Side-chain substitutions in an antibody Fv against an HMA domain

The target is an HMA domain-containing protein from Flavobacteriaceae.

Target sequence: MTHKYKISGMTCNGCRSTVEKALQGVEGVSNVEVNLQNEQAVIEMKQHVPVAKLQQALEETKGSYSIALPLEDEGSSQTI

Starting Fv: VH: EVQLVESGGGLVKPGGSLKLSCAASGFTFEPIMLSWVRQTPEKRLEWVAMIIVYKGDTYYPDSVKGRFTISRDNAKNTLYLQMSSLRSEDTAMYYCARDDDEIPFAYWGQGTLVTVSA VL: DIQMTQSPASQSASLGESVTITCLASQTIRKGLAWYQQKPGKSPQLLIYAADKLADGVPSRFSGSGSGTKFSFKISSLQAEDFVSYYCQQAFSDTETFGGGTKLEIK

Structure prediction before any mutation:
């Protein structure tokens, strides 16, 4: 299953790489693509991963990154 | 004390090859992004290669794509630039640069001079 | 590629004055811009990152501003050591590009 998220706090490709690596390390995540310009991550999951766990992974970096569902709900947060 | 030291520059004829090295020491964190930047005799700064350490993705401007290859020996903390098919416009001072945590291009070496002349 | 147009190419000023240098990006880079100082015979040194954040150890007379495509770099109360060259750079895309530079000269 694939979900799209908003990522805030990225200003360069190094930042994008840090976010991508952190999210890729979360249990249940199979693939992550982070887009710097669109401020988005597309995350493929083997099983549903709560956004709170994704945020926790970003907080373990030294950066000030945040992850949230997009304003246009694309169904990823609606599937309990 | 953190340090970046470039080496391998010199005089080479057009069409020749050189391999530049950048030795890193004193850093307490792994780099996120490593780059080669050159400064021409006209003092223009031109980026020529980047490697993103995570997954090893590499990027080049069109002016050097296919001729230059960036690589890194993680065990030695050494960045390389393999240059081939050198042209007179490749004459420049070559710097390596790296991040400090998530602050990009915070550290630069002293440079190594490459002169391409017939 | 994102092109960076830096102006002016050279600027004269007196000690204690303020100067502003501008960089224009050919497309939005949000706040993905850095400013560097280069003294003669030395490598570039980072002054400002993320458009407006001061690097460690950089005097507060240096500042940056802007977002999107237009960025400014200001030196207040110019000191003798400030009459050197300055460059902007974007690291926002896969291609990292520099402005053409500004040489600051004492009147």

The structures and effects described here are computed predictions, and none has been checked by experiment.

The first variant is H:Y54→K/H:P104→V (H: and L: mark the heavy and light chains, each numbered sequentially; target residues have no prefix). In the starting design, H:Y54 of CDR-H2 lies against the helical residues E20 and K21, and H:P104 of CDR-H3 against C12. The predicted effect is strongly negative. The variant cannot be placed reliably on the target, so its contacts are unknown. A lysine beside K21 or a loosened CDR-H3 could be responsible.

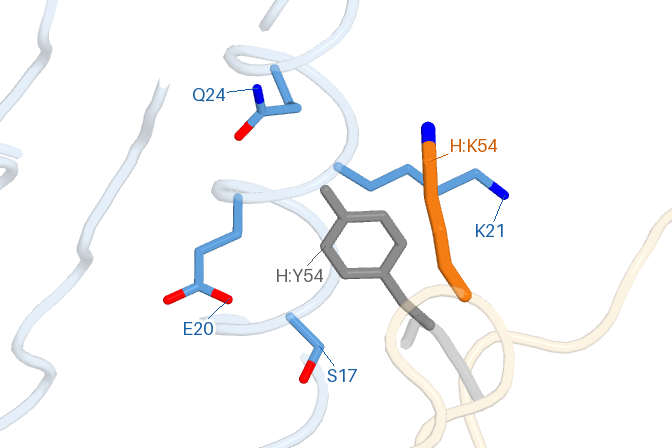
H:Y54→K near S17, E20, K21 and Q24, with the old side chain in gray, the new one in orange and target residues in blue. Here and below, any dashes link polar atoms that lie close in one sampled model; only those that persist from model to model count as bonds in the text.

Next comes H:I32→V/L:G32→L, in the first CDR of each chain. H:I32 rests on G14, while L:G32 only grazes T11. This pair has a negative predicted effect. The valine keeps G14 and the leucine reaches T11 and L36, but the backbone hydrogen bonds from L:R30 to M10 and from L:A91 to N13 disappear. Bulk in place of glycine may push the neighboring loops out of register.

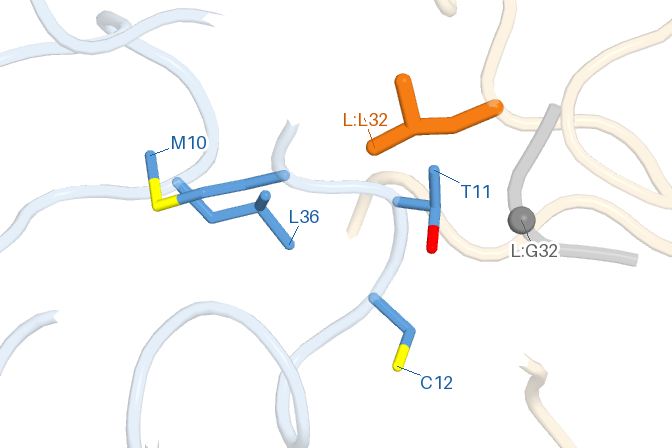
L:G32→L with M10, T11, C12 and L36.

In H:M33→L/H:I52→D, both original residues make only glancing contact, H:M33 with N13 and G14, and H:I52 with N13, R16 and S17. The predicted effect is positive, and the variant replaces the starting design as the incumbent, the best design so far. H:L33 settles against N13, G14 and S17. H:D52 forms a salt bridge with R16 and a hydrogen bond to S17, although it also approaches the like charge of E20. Closer packing and charge pairing plausibly both help, but their shares cannot be separated.

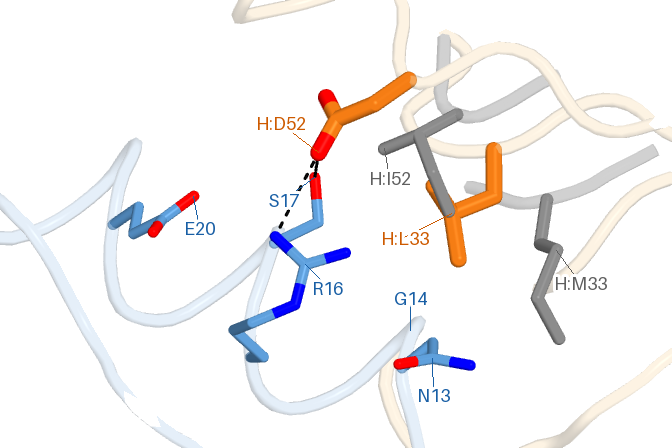
H:M33→L/H:I52→D with N13, G14, R16, S17 and E20.

H:Y54→F/H:K55→R makes two conservative substitutions in CDR-H2. In the incumbent, the tyrosine contacts K21 and Q24, and the lysine forms salt bridges with E20 and E33. The effect is predicted to be positive, and both substitutions are carried forward. H:F54 covers E20 as well as K21 and Q24. H:R55 gives up E33 but keeps the E20 bridge, lies along R16 and hydrogen-bonds to the backbone of V34. Arginine's flat guanidinium group can serve several partners at once, which may outweigh repulsion from R16.

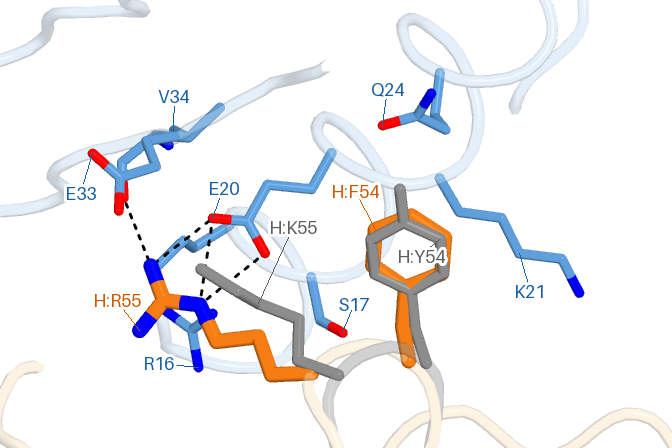
H:Y54→F/H:K55→R with R16, E20, K21, Q24, E33 and V34.

The variant H:D99→E/L:R30→W changes a CDR-H3 residue that merely brushes G14 and a CDR-L1 residue that contacts E39 and hydrogen-bonds to the backbone of M10, L36 and Q37. A large negative effect is predicted. H:E99 remains peripheral, while L:W30 loses those hydrogen bonds and hardly reaches E39. The missing arginine is the likelier cause, since an indole cannot reproduce its spread of hydrogen-bond donors.

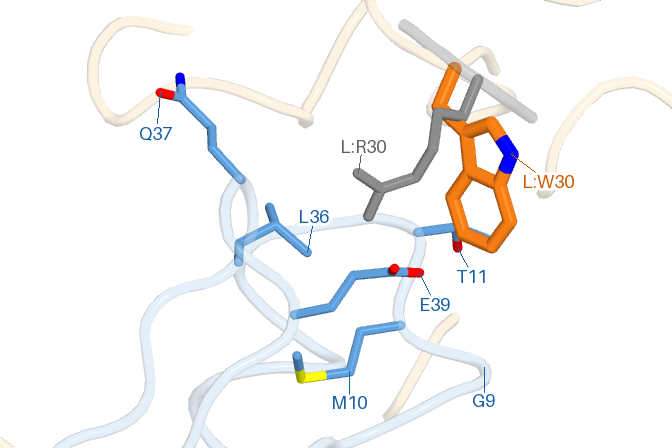
L:R30→W with M10, L36, Q37 and E39.

H:E102→P replaces a CDR-H3 glutamate that now only skims T11, C12, C15, K62, G63 and Y65. The predicted effect is neutral, and the incumbent stays. Proline sits against K62 and G63, and H:D101 trades a backbone hydrogen bond with K62 for one with C15. Contacts from H:L33 to S17 and from H:D100 to K62 fade, so gains and losses may simply cancel.

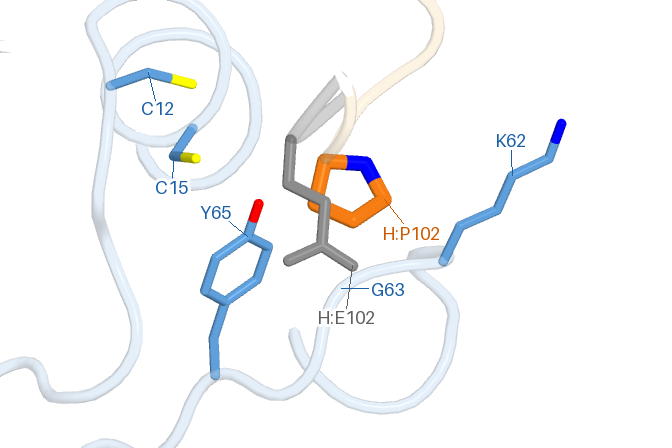
H:E102→P with C12, C15, K62, G63 and Y65.

L:F92→Q/L:E96→N alters CDR-L3. L:F92 lies against L36 and Q37 and hydrogen-bonds to Q37 through its backbone, whereas L:E96 has little contact with N13. Here the predicted effect is negative. The glutamine makes only faint contacts and the asparagine no lasting ones. A flexible polar side chain is probably a poor substitute for a nonpolar ring against L36.

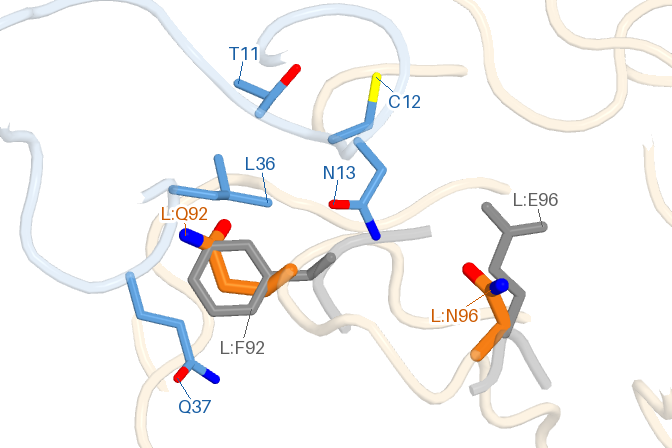
L:F92→Q/L:E96→N with T11, N13, L36 and Q37.

In H:L33→V/L:A50→R, the leucine being replaced spans N13, G14 and S17, and the alanine, in CDR-L2, is in slight contact with T11. The predicted effect is again negative. L:R50 contacts T11, but H:V33 retains only N13, and H:L32's predecessor at that position, H:I32, loses T18. Valine seems too short to cover the start of the helix, though the arginine may share the blame.

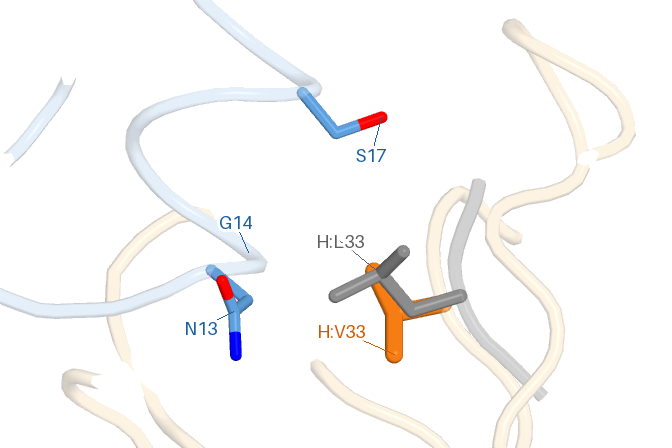
H:L33→V with N13, G14 and S17.

H:I32→L/H:I103→R exchanges an isoleucine resting on S17, T18 and K21 and another, in CDR-H3, with no persistent target contact. With a positive predicted effect, this variant becomes the incumbent. H:L32 touches the same helical residues, and H:R103 only just reaches K62. Elsewhere, L:A50 closes on T11 and L:E96 hydrogen-bonds to N13, while H:D52 loses its bond to S17. The direct contacts do not explain the gain, which may reflect a small shift in how the Fv sits.

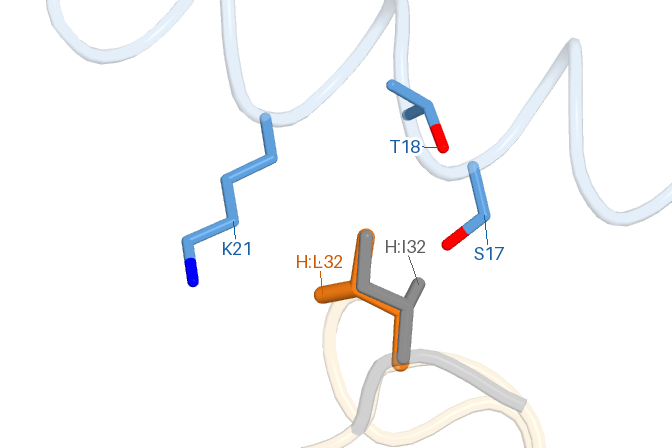
H:I32→L with S17, T18 and K21.

H:L33→Q/H:R55→S removes the leucine over N13, G14 and S17 together with the arginine that engages R16, E20 and V34. The predicted effect is negative and large. H:Q33 hydrogen-bonds to the N13 backbone but leaves G14 and S17, and H:S55 has no stable partner. Light-chain hydrogen bonds to N13 are also lost. The new polar contact apparently cannot repay the lost packing and salt bridge.

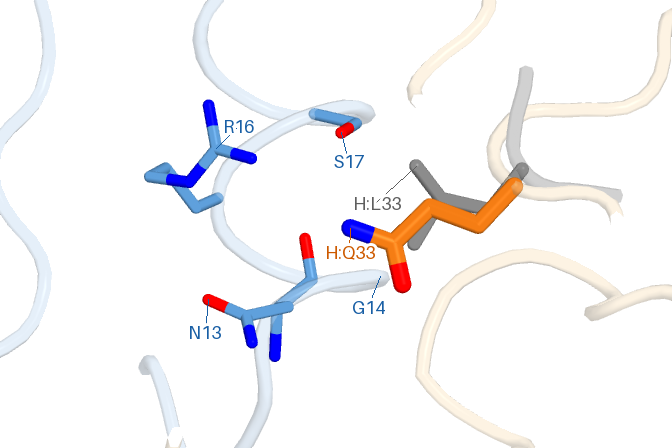
H:L33→Q with N13, G14, R16 and S17.

The next variant is H:D101→Q/L:F92→R. H:D101 in CDR-H3 contacts T18, K62 and Y65, with hydrogen bonds to the Y65 side chain and the backbone of K62 and G63. L:F92 covers L36 and Q37. The prediction is of a negative effect. H:Q101 keeps T18 and K62 but loses G63 and Y65. L:R92 bridges to E39 and bonds to the backbone of M10 and L36, while L:R30 loses its bonds to L36 and Q37. The two arginines may compete for one site, and glutamine may fit the K62 loop less well than the shorter, charged aspartate.

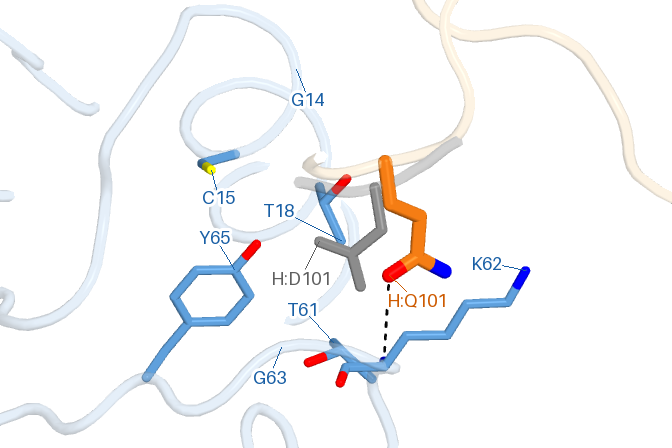
H:D101→Q with T18, K62, G63 and Y65.

L:A50→P changes only the small residue that now rests on T11. Its predicted effect is strongly negative. Proline still touches T11, and some new hydrogen bonds appear, but H:D100 loses its salt bridge with K62 and H:L33 leaves S17. Such distant changes suggest that the constrained backbone distorts CDR-L2 and shifts the whole pose.

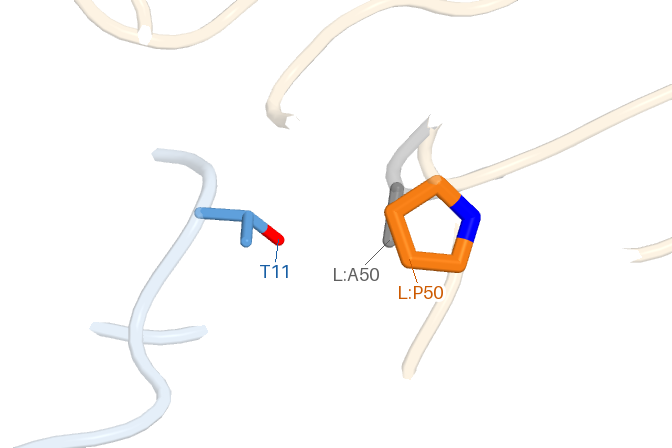
L:A50→P with T11.

H:R55→W tests on its own the residue that lies along R16, pairs with E20 and bonds to the V34 backbone. A strongly negative effect is predicted. Tryptophan contacts and hydrogen-bonds to E20, but the salt bridge and the links to R16 and V34 are gone, and H:L32 lifts away from S17, T18 and K21. The site appears to need arginine's charge and reach, which a bulky ring does not supply.

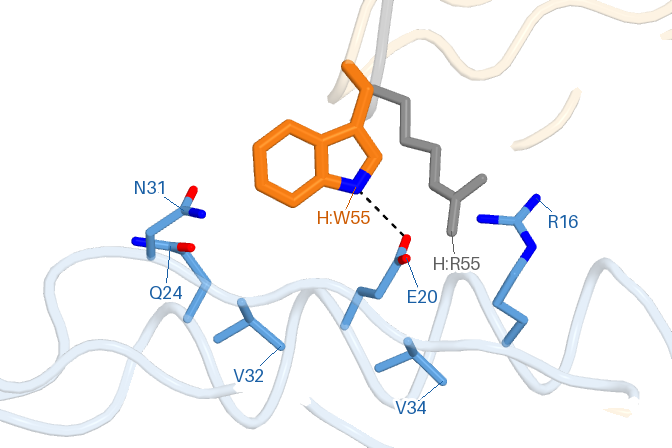
H:R55→W with R16, E20 and V34.

H:L33→S/H:R55→H returns to the leucine on N13, G14 and S17 and the arginine at R16, E20 and V34. The predicted effect of this pair is also strongly negative. H:S33 hydrogen-bonds to S17, and H:H55 to E20 and the backbone of V32. Both residues find partners, yet these bonds seem to be worth less than leucine's packing and arginine's salt bridge.

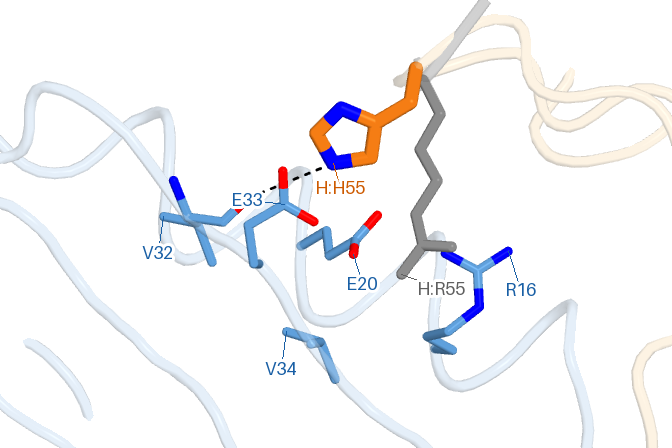
H:R55→H with R16, E20, V32 and V34.

H:D100→E/L:F92→H replaces the CDR-H3 aspartate that forms a salt bridge with K62 and the ring that covers L36 and Q37. The variant has a negative predicted effect. H:E100 keeps the charge but makes no steady contact, which suggests that side-chain length matters here. L:H92 hydrogen-bonds to Q37 but gives up L36, and L:A91 and L:E96 each lose a bond to N13.

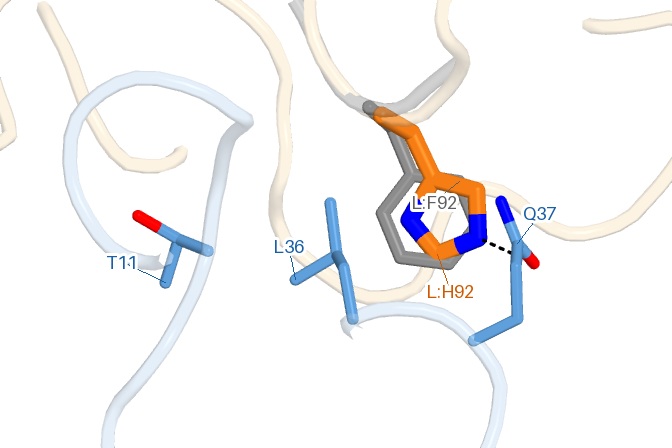
L:F92→H with T11, L36 and Q37.

In H:D52→W/L:G32→A, the aspartate being removed pairs with R16 while lying close to E20, and the glycine scarcely meets T11. The predicted effect is heavily negative. Tryptophan contacts S17 and alanine T11, but the R16 salt bridge is lost, H:F54 leaves E20 and H:R55 leaves R16. The large ring probably displaces CDR-H2, although a cost from replacing the glycine cannot be excluded.

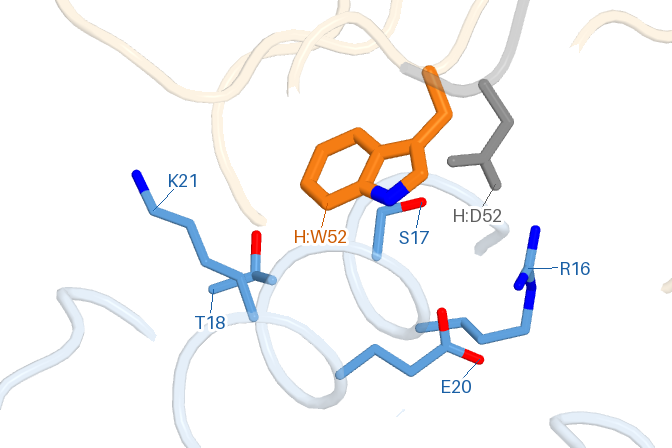
H:D52→W with R16, S17 and E20.

H:F54→L replaces the ring lying across E20, K21 and Q24. The predicted effect is positive, making this variant the incumbent. Leucine touches the same residues, so the contacts alone do not account for the improvement. It may fit more comfortably against the aliphatic parts of these long polar side chains.

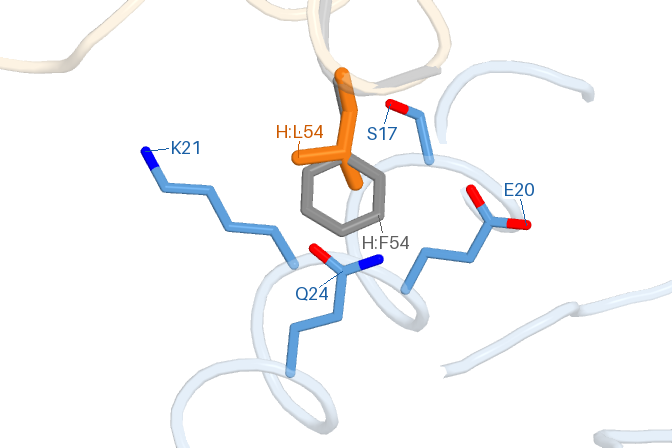
H:F54→L with S17, E20, K21 and Q24.

This variant is the best overall, with a confidently modelled interface and a large predicted improvement over the start. It carries H:I32→L/H:M33→L/H:I52→D/H:Y54→L/H:K55→R/H:I103→R and an unchanged light chain.

Final Fv: VH: EVQLVESGGGLVKPGGSLKLSCAASGFTFEPLLLSWVRQTPEKRLEWVAMIDVLRGDTYYPDSVKGRFTISRDNAKNTLYLQMSSLRSEDTAMYYCARDDDERPFAYWGQGTLVTVSA VL: DIQMTQSPASQSASLGESVTITCLASQTIRKGLAWYQQKPGKSPQLLIYAADKLADGVPSRFSGSGSGTKFSFKISSLQAEDFVSYYCQQAFSDTETFGGGTKLEIK

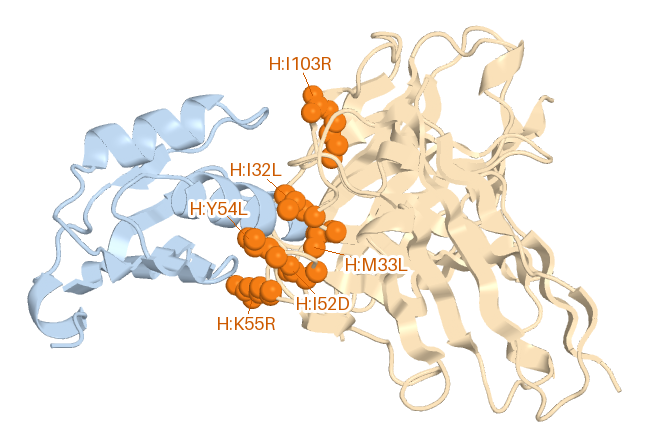
The final complex, with the target in pale blue, the Fv in pale orange and the side chains that differ from the start as orange spheres.

The predictions favor a binder that covers the target helix from N13 to Q24 with medium-sized nonpolar side chains, here leucines at H:32, H:33 and H:54. Beside them, they favor complementary charges: aspartate at H:52 for R16, and arginine at H:55 for E20 and the V34 backbone. Short acidic residues at H:100 and H:101 suit K62, G63 and Y65. On the light chain, the preferred arrangement has arginine at L:30 against E39 and the L36 and Q37 backbone, phenylalanine at L:92 over L36, and hydrogen bonds from L:A91, L:S93 and L:E96 to N13, with small residues at L:32 and L:50 near T11.

The clearest substitutions to avoid, because each was tried alone, are tryptophan at H:55 and proline at L:50. Paired variants also argue, less directly, against tryptophan at H:52 or L:30, lysine at H:54, shorter or polar residues at H:33, and polar residues at L:92. Across these models, a new contact tends not to help when it displaces an established salt bridge, backbone hydrogen bond or close nonpolar fit.